# Fitting a minibinder to the surface of HsaB

The binder covered a patch of helix and loop on HsaB, the reductase subunit of a flavin-dependent monooxygenase from Eubacteriales. Hydrophobic side chains lay there among lysines and arginines. Every structure and effect described here was computed rather than measured, with each effect resting on a prediction model's assessment of the interface.

Target sequence: MSENNIRSAMNAMTHGVYVIGTHADEKYNLMTAAWLSQISGRPPMLMAAVSKSHYTAELLKASSKFSVSVLTKDQRDIALKCGSVSGRKKDKLAEVDVIFTEEELPFIKGAAACIICEVTSVKESADHCLFIAEAVRGQMFSGEALLYREKDFF

Starting binder, 91 residues: PDYKKMESDELWDEIFKLVEESPDEEFEKALEIAKEIVRQIRAGEQDGDWPDSAVHVQVLKDYIAEALSPEGKAEFERRMAEYLAELDAQQ

Predicted starting complex, target first:
Amino acid sequence: MSENNIRSAMNAMTHGVYVIGTHADEKYNLMTAAWLSQISGRPPMLMAAVSKSHYTAELLKASSKFSVSVLTKDQRDIALKCGSVSGRKKDKLAEVDVIFTEEELPFIKGAAACIICEVTSVKESADHCLFIAEAVRGQMFSGEALLYREKDFF
Amino acid sequence: PDYKKMESDELWDEIFKLVEESPDEEFEKALEIAKEIVRQIRAGEQDGDWPDSAVHVQVLKDYIAEALSPEGKAEFERRMAEYLAELDAQQ
Repeated sequence: MSENNIRSAMNAMTHGVYVIGTHADEKYNLMTAAWLSQISGRPPMLMAAVSKSHYTAELLKASSKFSVSVLTKDQRDIALKCGSVSGRKKDKLAEVDVIFTEEELPFIKGAAACIICEVTSVKESADHCLFIAEAVRGQMFSGEALLYREKDFF
Repeated sequence: PDYKKMESDELWDEIFKLVEESPDEEFEKALEIAKEIVRQIRAGEQDGDWPDSAVHVQVLKDYIAEALSPEGKAEFERRMAEYLAELDAQQ
């Protein structure tokens, strides 16, 4: 074999597109993420990989709760708005419609689903923190989930 | 206008405005802004928390393409594929 295709092979994995909502010390943030996965069924648990240097990692370390909004195919603008600038520089809640939970977490109005998570442990990879969390509440709404898959590599 | 001199936030504000208003009427402007945003994403020059630049680029492309007429969408996708190939060749 004459070439290494690790990046291309990893990009062949199907991705959901999610927004993580956080609240700590009277500050809110929304961050678009694709590196989320369920890691347990009983209890229901997931992980989220967040860059060590990103604002969301700071907020999650200060508060052990977060929301996950499962975006729909009609919410690409929200994915871009929440994922293209740091919440440290811009109040993302001014640009998107959110609903606040009892836990005072923001989640995206109109998302296909909302999951409320409590962090149970934090691990590190090379350049990310892995937030391992229990899903403690969830609600389904409507709409078709936004999926991404690089078909050219199959 | 030289979009390579614009700040990341300005580029995003412009593309959101164009898509909301009339992307077919300003097709070449939308295309050039999209190309510069993609260049910045691929070069690691964009702010934000995306863990995967390929997902970021694809969501942007689809956001613009779905707002265009069928003819505009086809041309936009063709032009962006050519540009992405050019960027890949530079690595």

Initially, the binder's helices 1 and 3 met around target L80, while the loop preceding helix 3 reached toward target M31, W35 and G83. In each trial, a script made swaps in the baseline, meaning the best binder so far.

## The hydrophobic patch and its edges

Trial 1 combined P51Q/V59D. In the binder, loop residue P51 had rested against target W35, and helix 3 residue V59 against target R76 and L80. Predicted affinity was far lower. The variant could not be placed reliably, so its contacts were unknown, but burying a carboxylate beside leucine would plausibly cost it favorable contact with water.

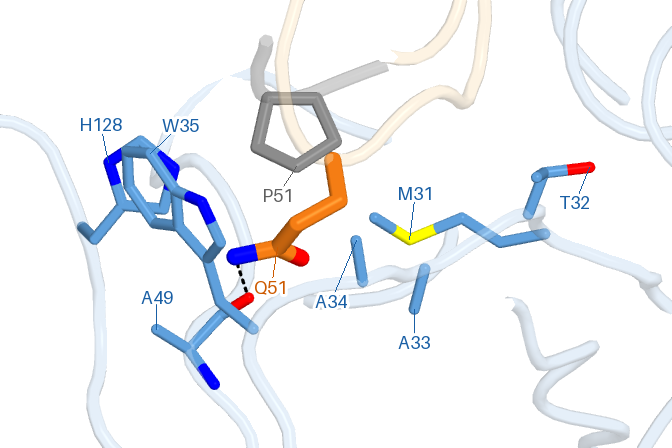
P51Q near target A34 and W35, with the old side chain gray, the new one orange and target residues blue. The close-ups each come from a single predicted structure, whose polar contacts are dashed; the description keeps to bonds found in a majority of the models.

Trial 2, F16K/V59D, paired the same valine swap with one on helix 1, where F16 had touched target L80 and K81. This pair was also expected to hurt greatly, and no dependable pose emerged. The shared V59D became the natural suspect, although it was never tried alone, and a lysine near target K81 could have added repulsion.

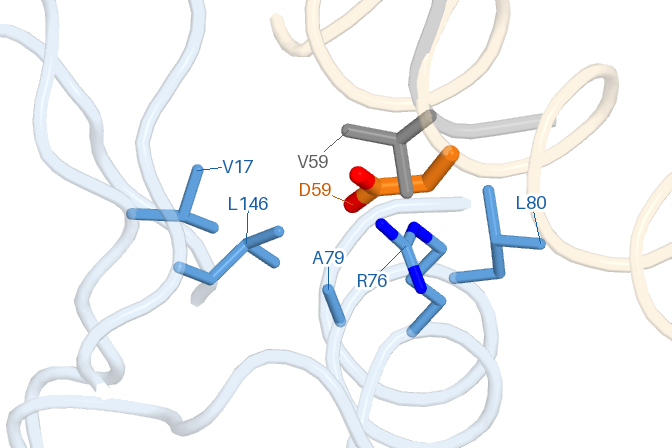
V59D, overlaid on the earlier pose, near target R76, A79 and L80.

Trial 3 made A54D/Q58M on helix 3. Binder A54 had only grazed target N11, Y148 and E150, while Q58 lay against target Y148. Predicted affinity was higher, and this became the baseline. The new D54 formed a salt bridge with target R7 and a hydrogen bond with target N11, while M58 kept the tyrosine contact. Reaching complementary polar partners probably mattered, though neither swap was isolated.

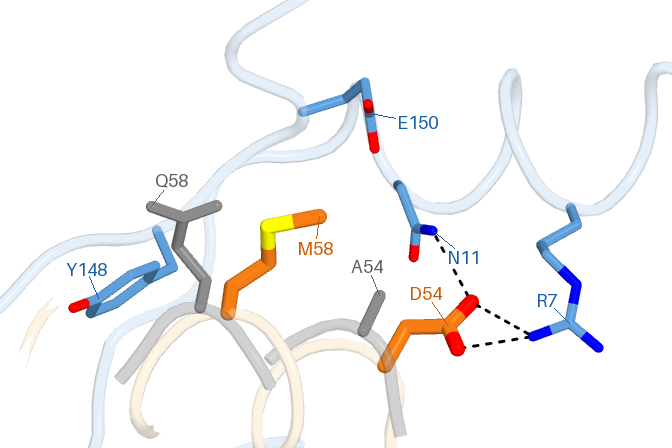
A54D/Q58M with target R7, N11, Y148 and E150.

Trial 4 introduced F16W/D47N. Binder F16 had sat against target L80 and K81, and loop residue D47 had formed a salt bridge with target K89. The swaps were expected to hurt. Tryptophan found no additional partners, and the neutral N47 lost the bridge, merely brushing target G83 and S84. Either the missing charge or the extra bulk could have been responsible.

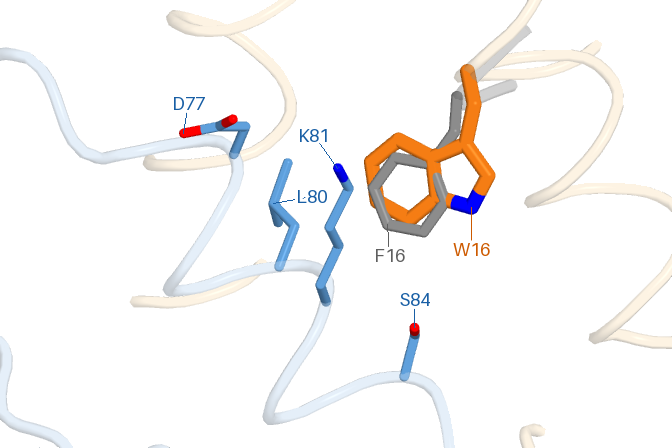
F16W among target D77, L80, K81 and S84.

In trial 5, the swaps were D49T/L60W. Binder loop residue D49 had touched target M31, hydrogen-bonded with target H54, G83 and G87, and paired with target K92. On helix 3, L60 had met target L80. Predicted affinity came out far lower, with no trustworthy pose. Tryptophan may have crowded the patch, or threonine, which branches close to the backbone, may have distorted the loop.

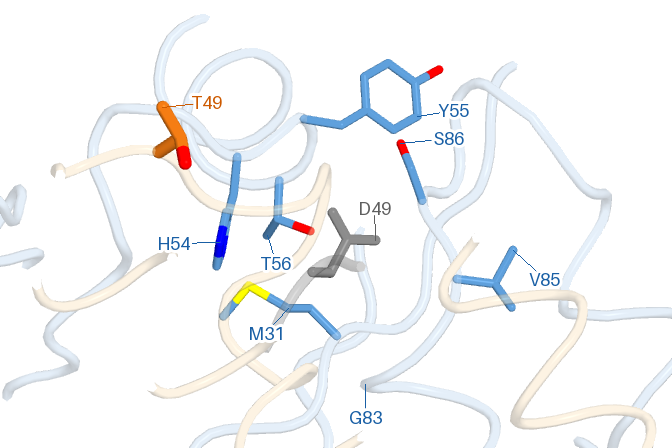
D49T, overlaid on the earlier pose, near target M31, H54 and G83.

## The charged rim

Trial 6 tested D13Y/D62E. On helix 1, D13 had made a salt bridge with target K90; on helix 3, D62 had touched target R76 and hydrogen-bonded to target Y148. Predicted affinity was lower. Binder E62 gained a salt bridge to that arginine but left the tyrosine, and Y13 found no stable partner. The new charge pair apparently did not repay the losses.

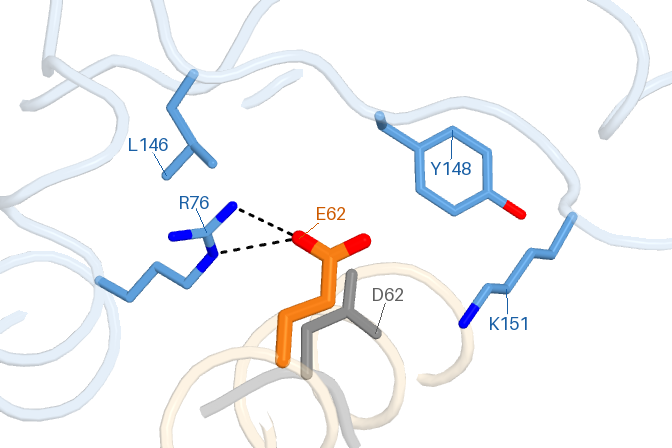
D62E beside target R76, L146 and Y148.

Trial 7, D13A/E66Y, again replaced the partner of target K90, along with a helix 3 glutamate that had scarcely reached target R76. These swaps were expected to hurt badly. Without a reliable pose, the cause remained uncertain, although removing acidic groups near basic target residues could have weakened electrostatic attraction.

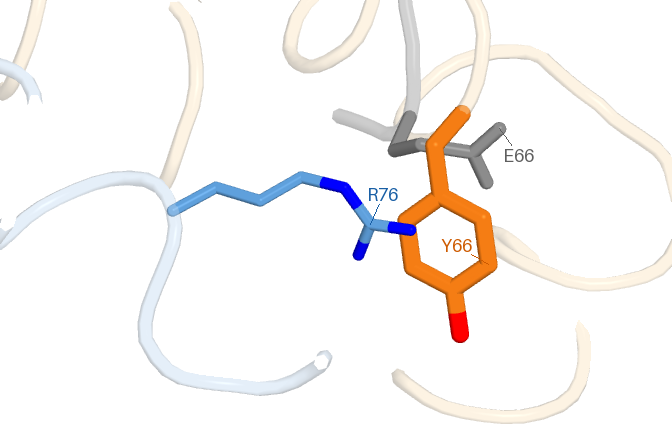
E66Y near target R76.

## The binder's loop and the adjoining helices

Trial 8 brought in W50F/H56M. Binder loop residue W50 had nestled against target T32, A79 and G83, while H56 on helix 3 had skimmed target L80 and G83. Predicted affinity was essentially unchanged, so the baseline stood. The smaller F50 retained only the glycine contact, but M56 settled against target L80 and G83. Packing gained at one position may have offset packing lost at the other.

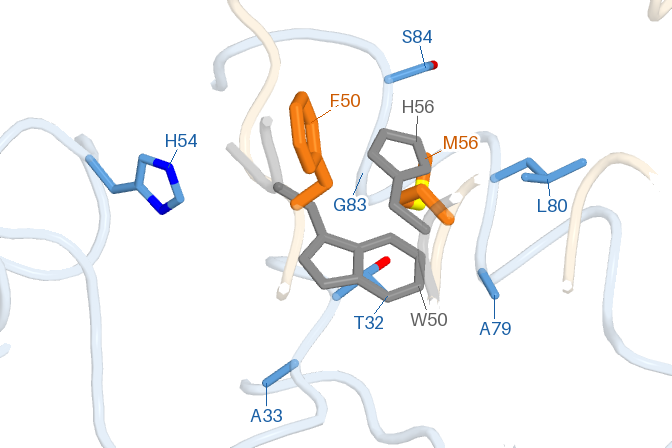
W50F/H56M with target T32, A79, L80 and G83.

Trial 9, G48N/W50F, joined that aromatic swap to one at loop residue G48, which had lightly touched target H54 and G83 through S86. The pair was expected to hurt. Binder N48 made a backbone hydrogen bond to target H54 and leaned on target S84. Binder F50 kept target T32 and G83 but lost A79, and binder R42 left target R7. These mixed changes did not clearly explain the result.

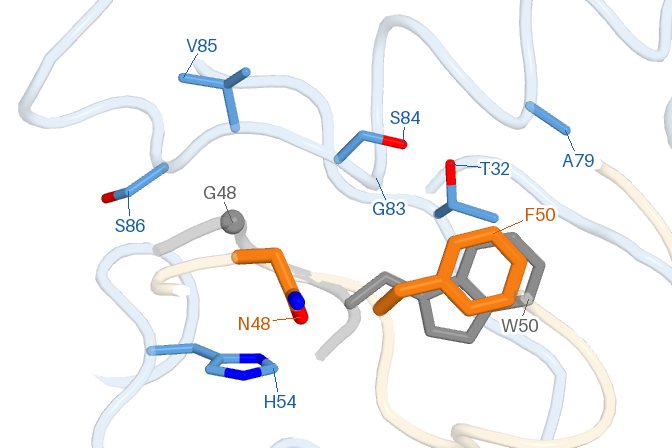
G48N/W50F near target T32, H54, G83 and S84.

Trial 10 made G48A/D49A, replacing the loosely engaged glycine and the aspartate bonded to target H54, G83, G87 and K92. Predicted affinity stayed about level, and neither swap was kept. Binder A48 still made only glancing contact. Binder A49 lost the salt bridge but preserved its packing with target M31 and backbone bond to target G83. The aspartate's polar contacts may therefore have barely repaid the cost of leaving water.

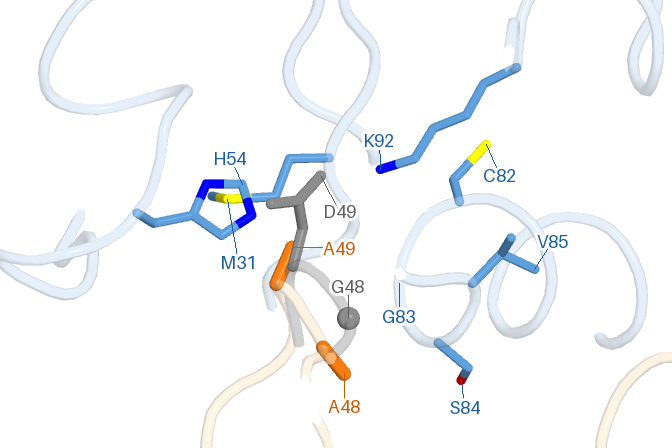
G48A/D49A with target M31, H54, G83 and K92.

Trial 11 used D47W/V59W. Binder D47 had paired with target K89, and V59 had touched target R76, L80 and Y148. The result was a far lower predicted affinity. Binder W47 spread across target H54 and G83 through S86, and W59 added target L146, but the pose shifted and binder D49 lost its bridge to target K92. The large rings probably gained contacts at the expense of overall fit.

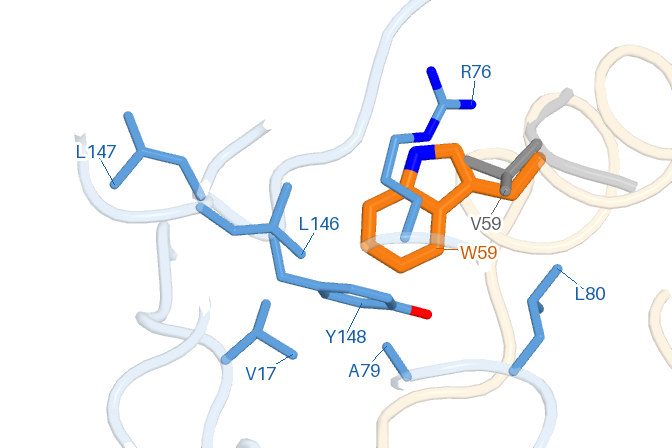
V59W near target R76, L80, L146 and Y148, with the old binder overlaid on the new pose.

Trial 12 combined G48N/P51D. In the baseline, binder G48 had grazed target H54 and G83 through S86, and P51 had rested on that same histidine. The swaps were expected to help, and both were carried forward. Binder D51 lay against target A33, A34 and W35, hydrogen-bonding to the backbone at A34 and W35. Binder N48 repeated its trial 9 contacts, and the loop gained backbone bonds to target T32 and S86. Backbone NH groups suit a carboxylate, and removing proline may also have let the loop settle, although the swaps could have acted together.

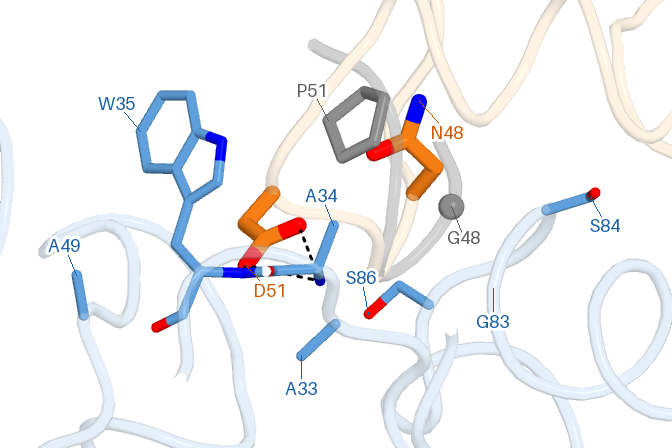
G48N/P51D near target A34, W35 and S84, with the old binder overlaid on the new pose.

Trial 13 introduced D49E/A81K. Binder D49 had engaged target N29, M31, T32, G83, G87 and K92, while A81 on helix 4 had no consistent partner. Predicted affinity was higher, making this the baseline. Binder E49 kept those partners and added hydrogen bonds to the backbone of target Y55 and T56, while binder K81 met target F154. Glutamate's extra methylene plausibly brought its charge to the start of a target helix, where NH groups are often free, though the lysine may have contributed too.

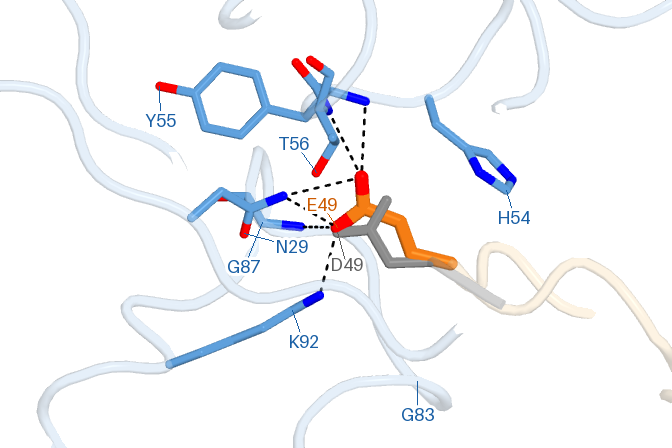
D49E among target N29, Y55, T56, G87 and K92.

## The target's aromatic residues

Trial 14 tested W12F/M58Q. On helix 1, W12 had touched target L80 and S84, while binder M58 lay against target Y148, F153 and F154. The pair was expected to make little difference and was not adopted. Both replacements kept the same partners, suggesting that these positions tolerated some variation in size or polarity.

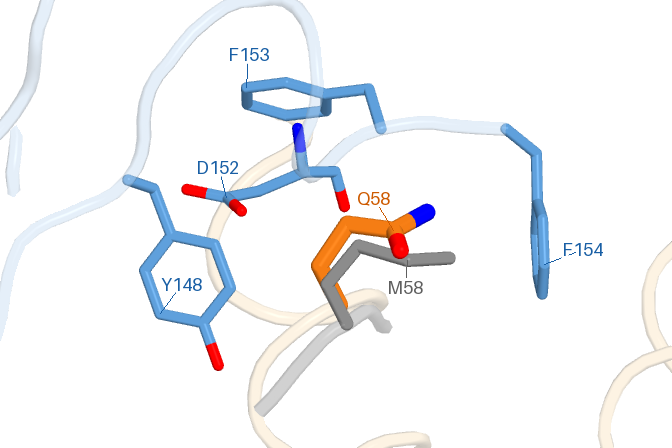
M58Q beside target Y148, F153 and F154.

Trial 15 made D51I/V55L. Binder D51 had bonded to the backbone of target A34 and W35, and V55 on helix 3 had contacted target H15 and F153. Predicted affinity ended up lower. Binder I51 touched target W35 and H128 without those bonds, L55 traded target F153 for Y148, and binder E49 lost bonds to the backbone of target T32, T56 and G87. Isoleucine's side chain cannot accept hydrogen bonds, which may have loosened the loop, though leucine's bulk could also have mattered.

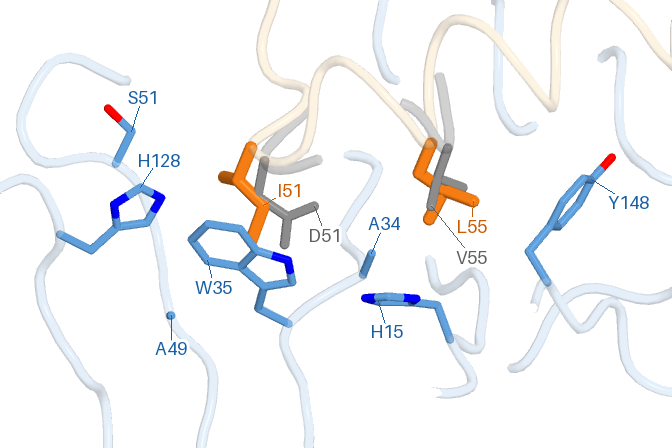
D51I/V55L with target H15, A34, W35, H128 and Y148.

## The whole interface

The best design came from trial 13 and carried G48N/D49E/P51D/A54D/Q58M/A81K. Its predicted affinity was far higher than the starting binder's, and its interface was modelled with confidence.

Final binder sequence: PDYKKMESDELWDEIFKLVEESPDEEFEKALEIAKEIVRQIRAGEQDNEWDDSDVHVMVLKDYIAEALSPEGKAEFERRMKEYLAELDAQQ

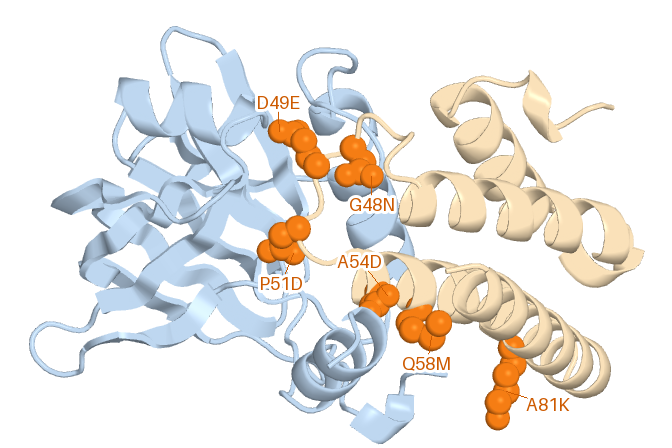
The final complex, with the target pale blue, the binder pale orange and side chains that differ from the start as orange spheres.

The predictions favored acidic binder residues within reach of specific partners: E49 at target K92 and the backbone of Y55 and T56, D51 at the backbone of target A34 and W35, and D54 at target R7 and N11. Each arrived with another swap, so individual credit remained an inference. Around target L80, the favored design retained hydrophobic and aromatic packing from binder W12, F16, W50, V59, L60 and Y63. Binder position 58 accepted methionine or glutamine against the target's aromatic tail.

The predictions disfavored pairs that put charge into that hydrophobic patch, placed tryptophan at binder positions 16, 59 or 60, or removed the acids at binder positions 13, 47 or 51. Overall, they favored a snug hydrophobic center beside an acidic loop able to hydrogen-bond with the target's backbone.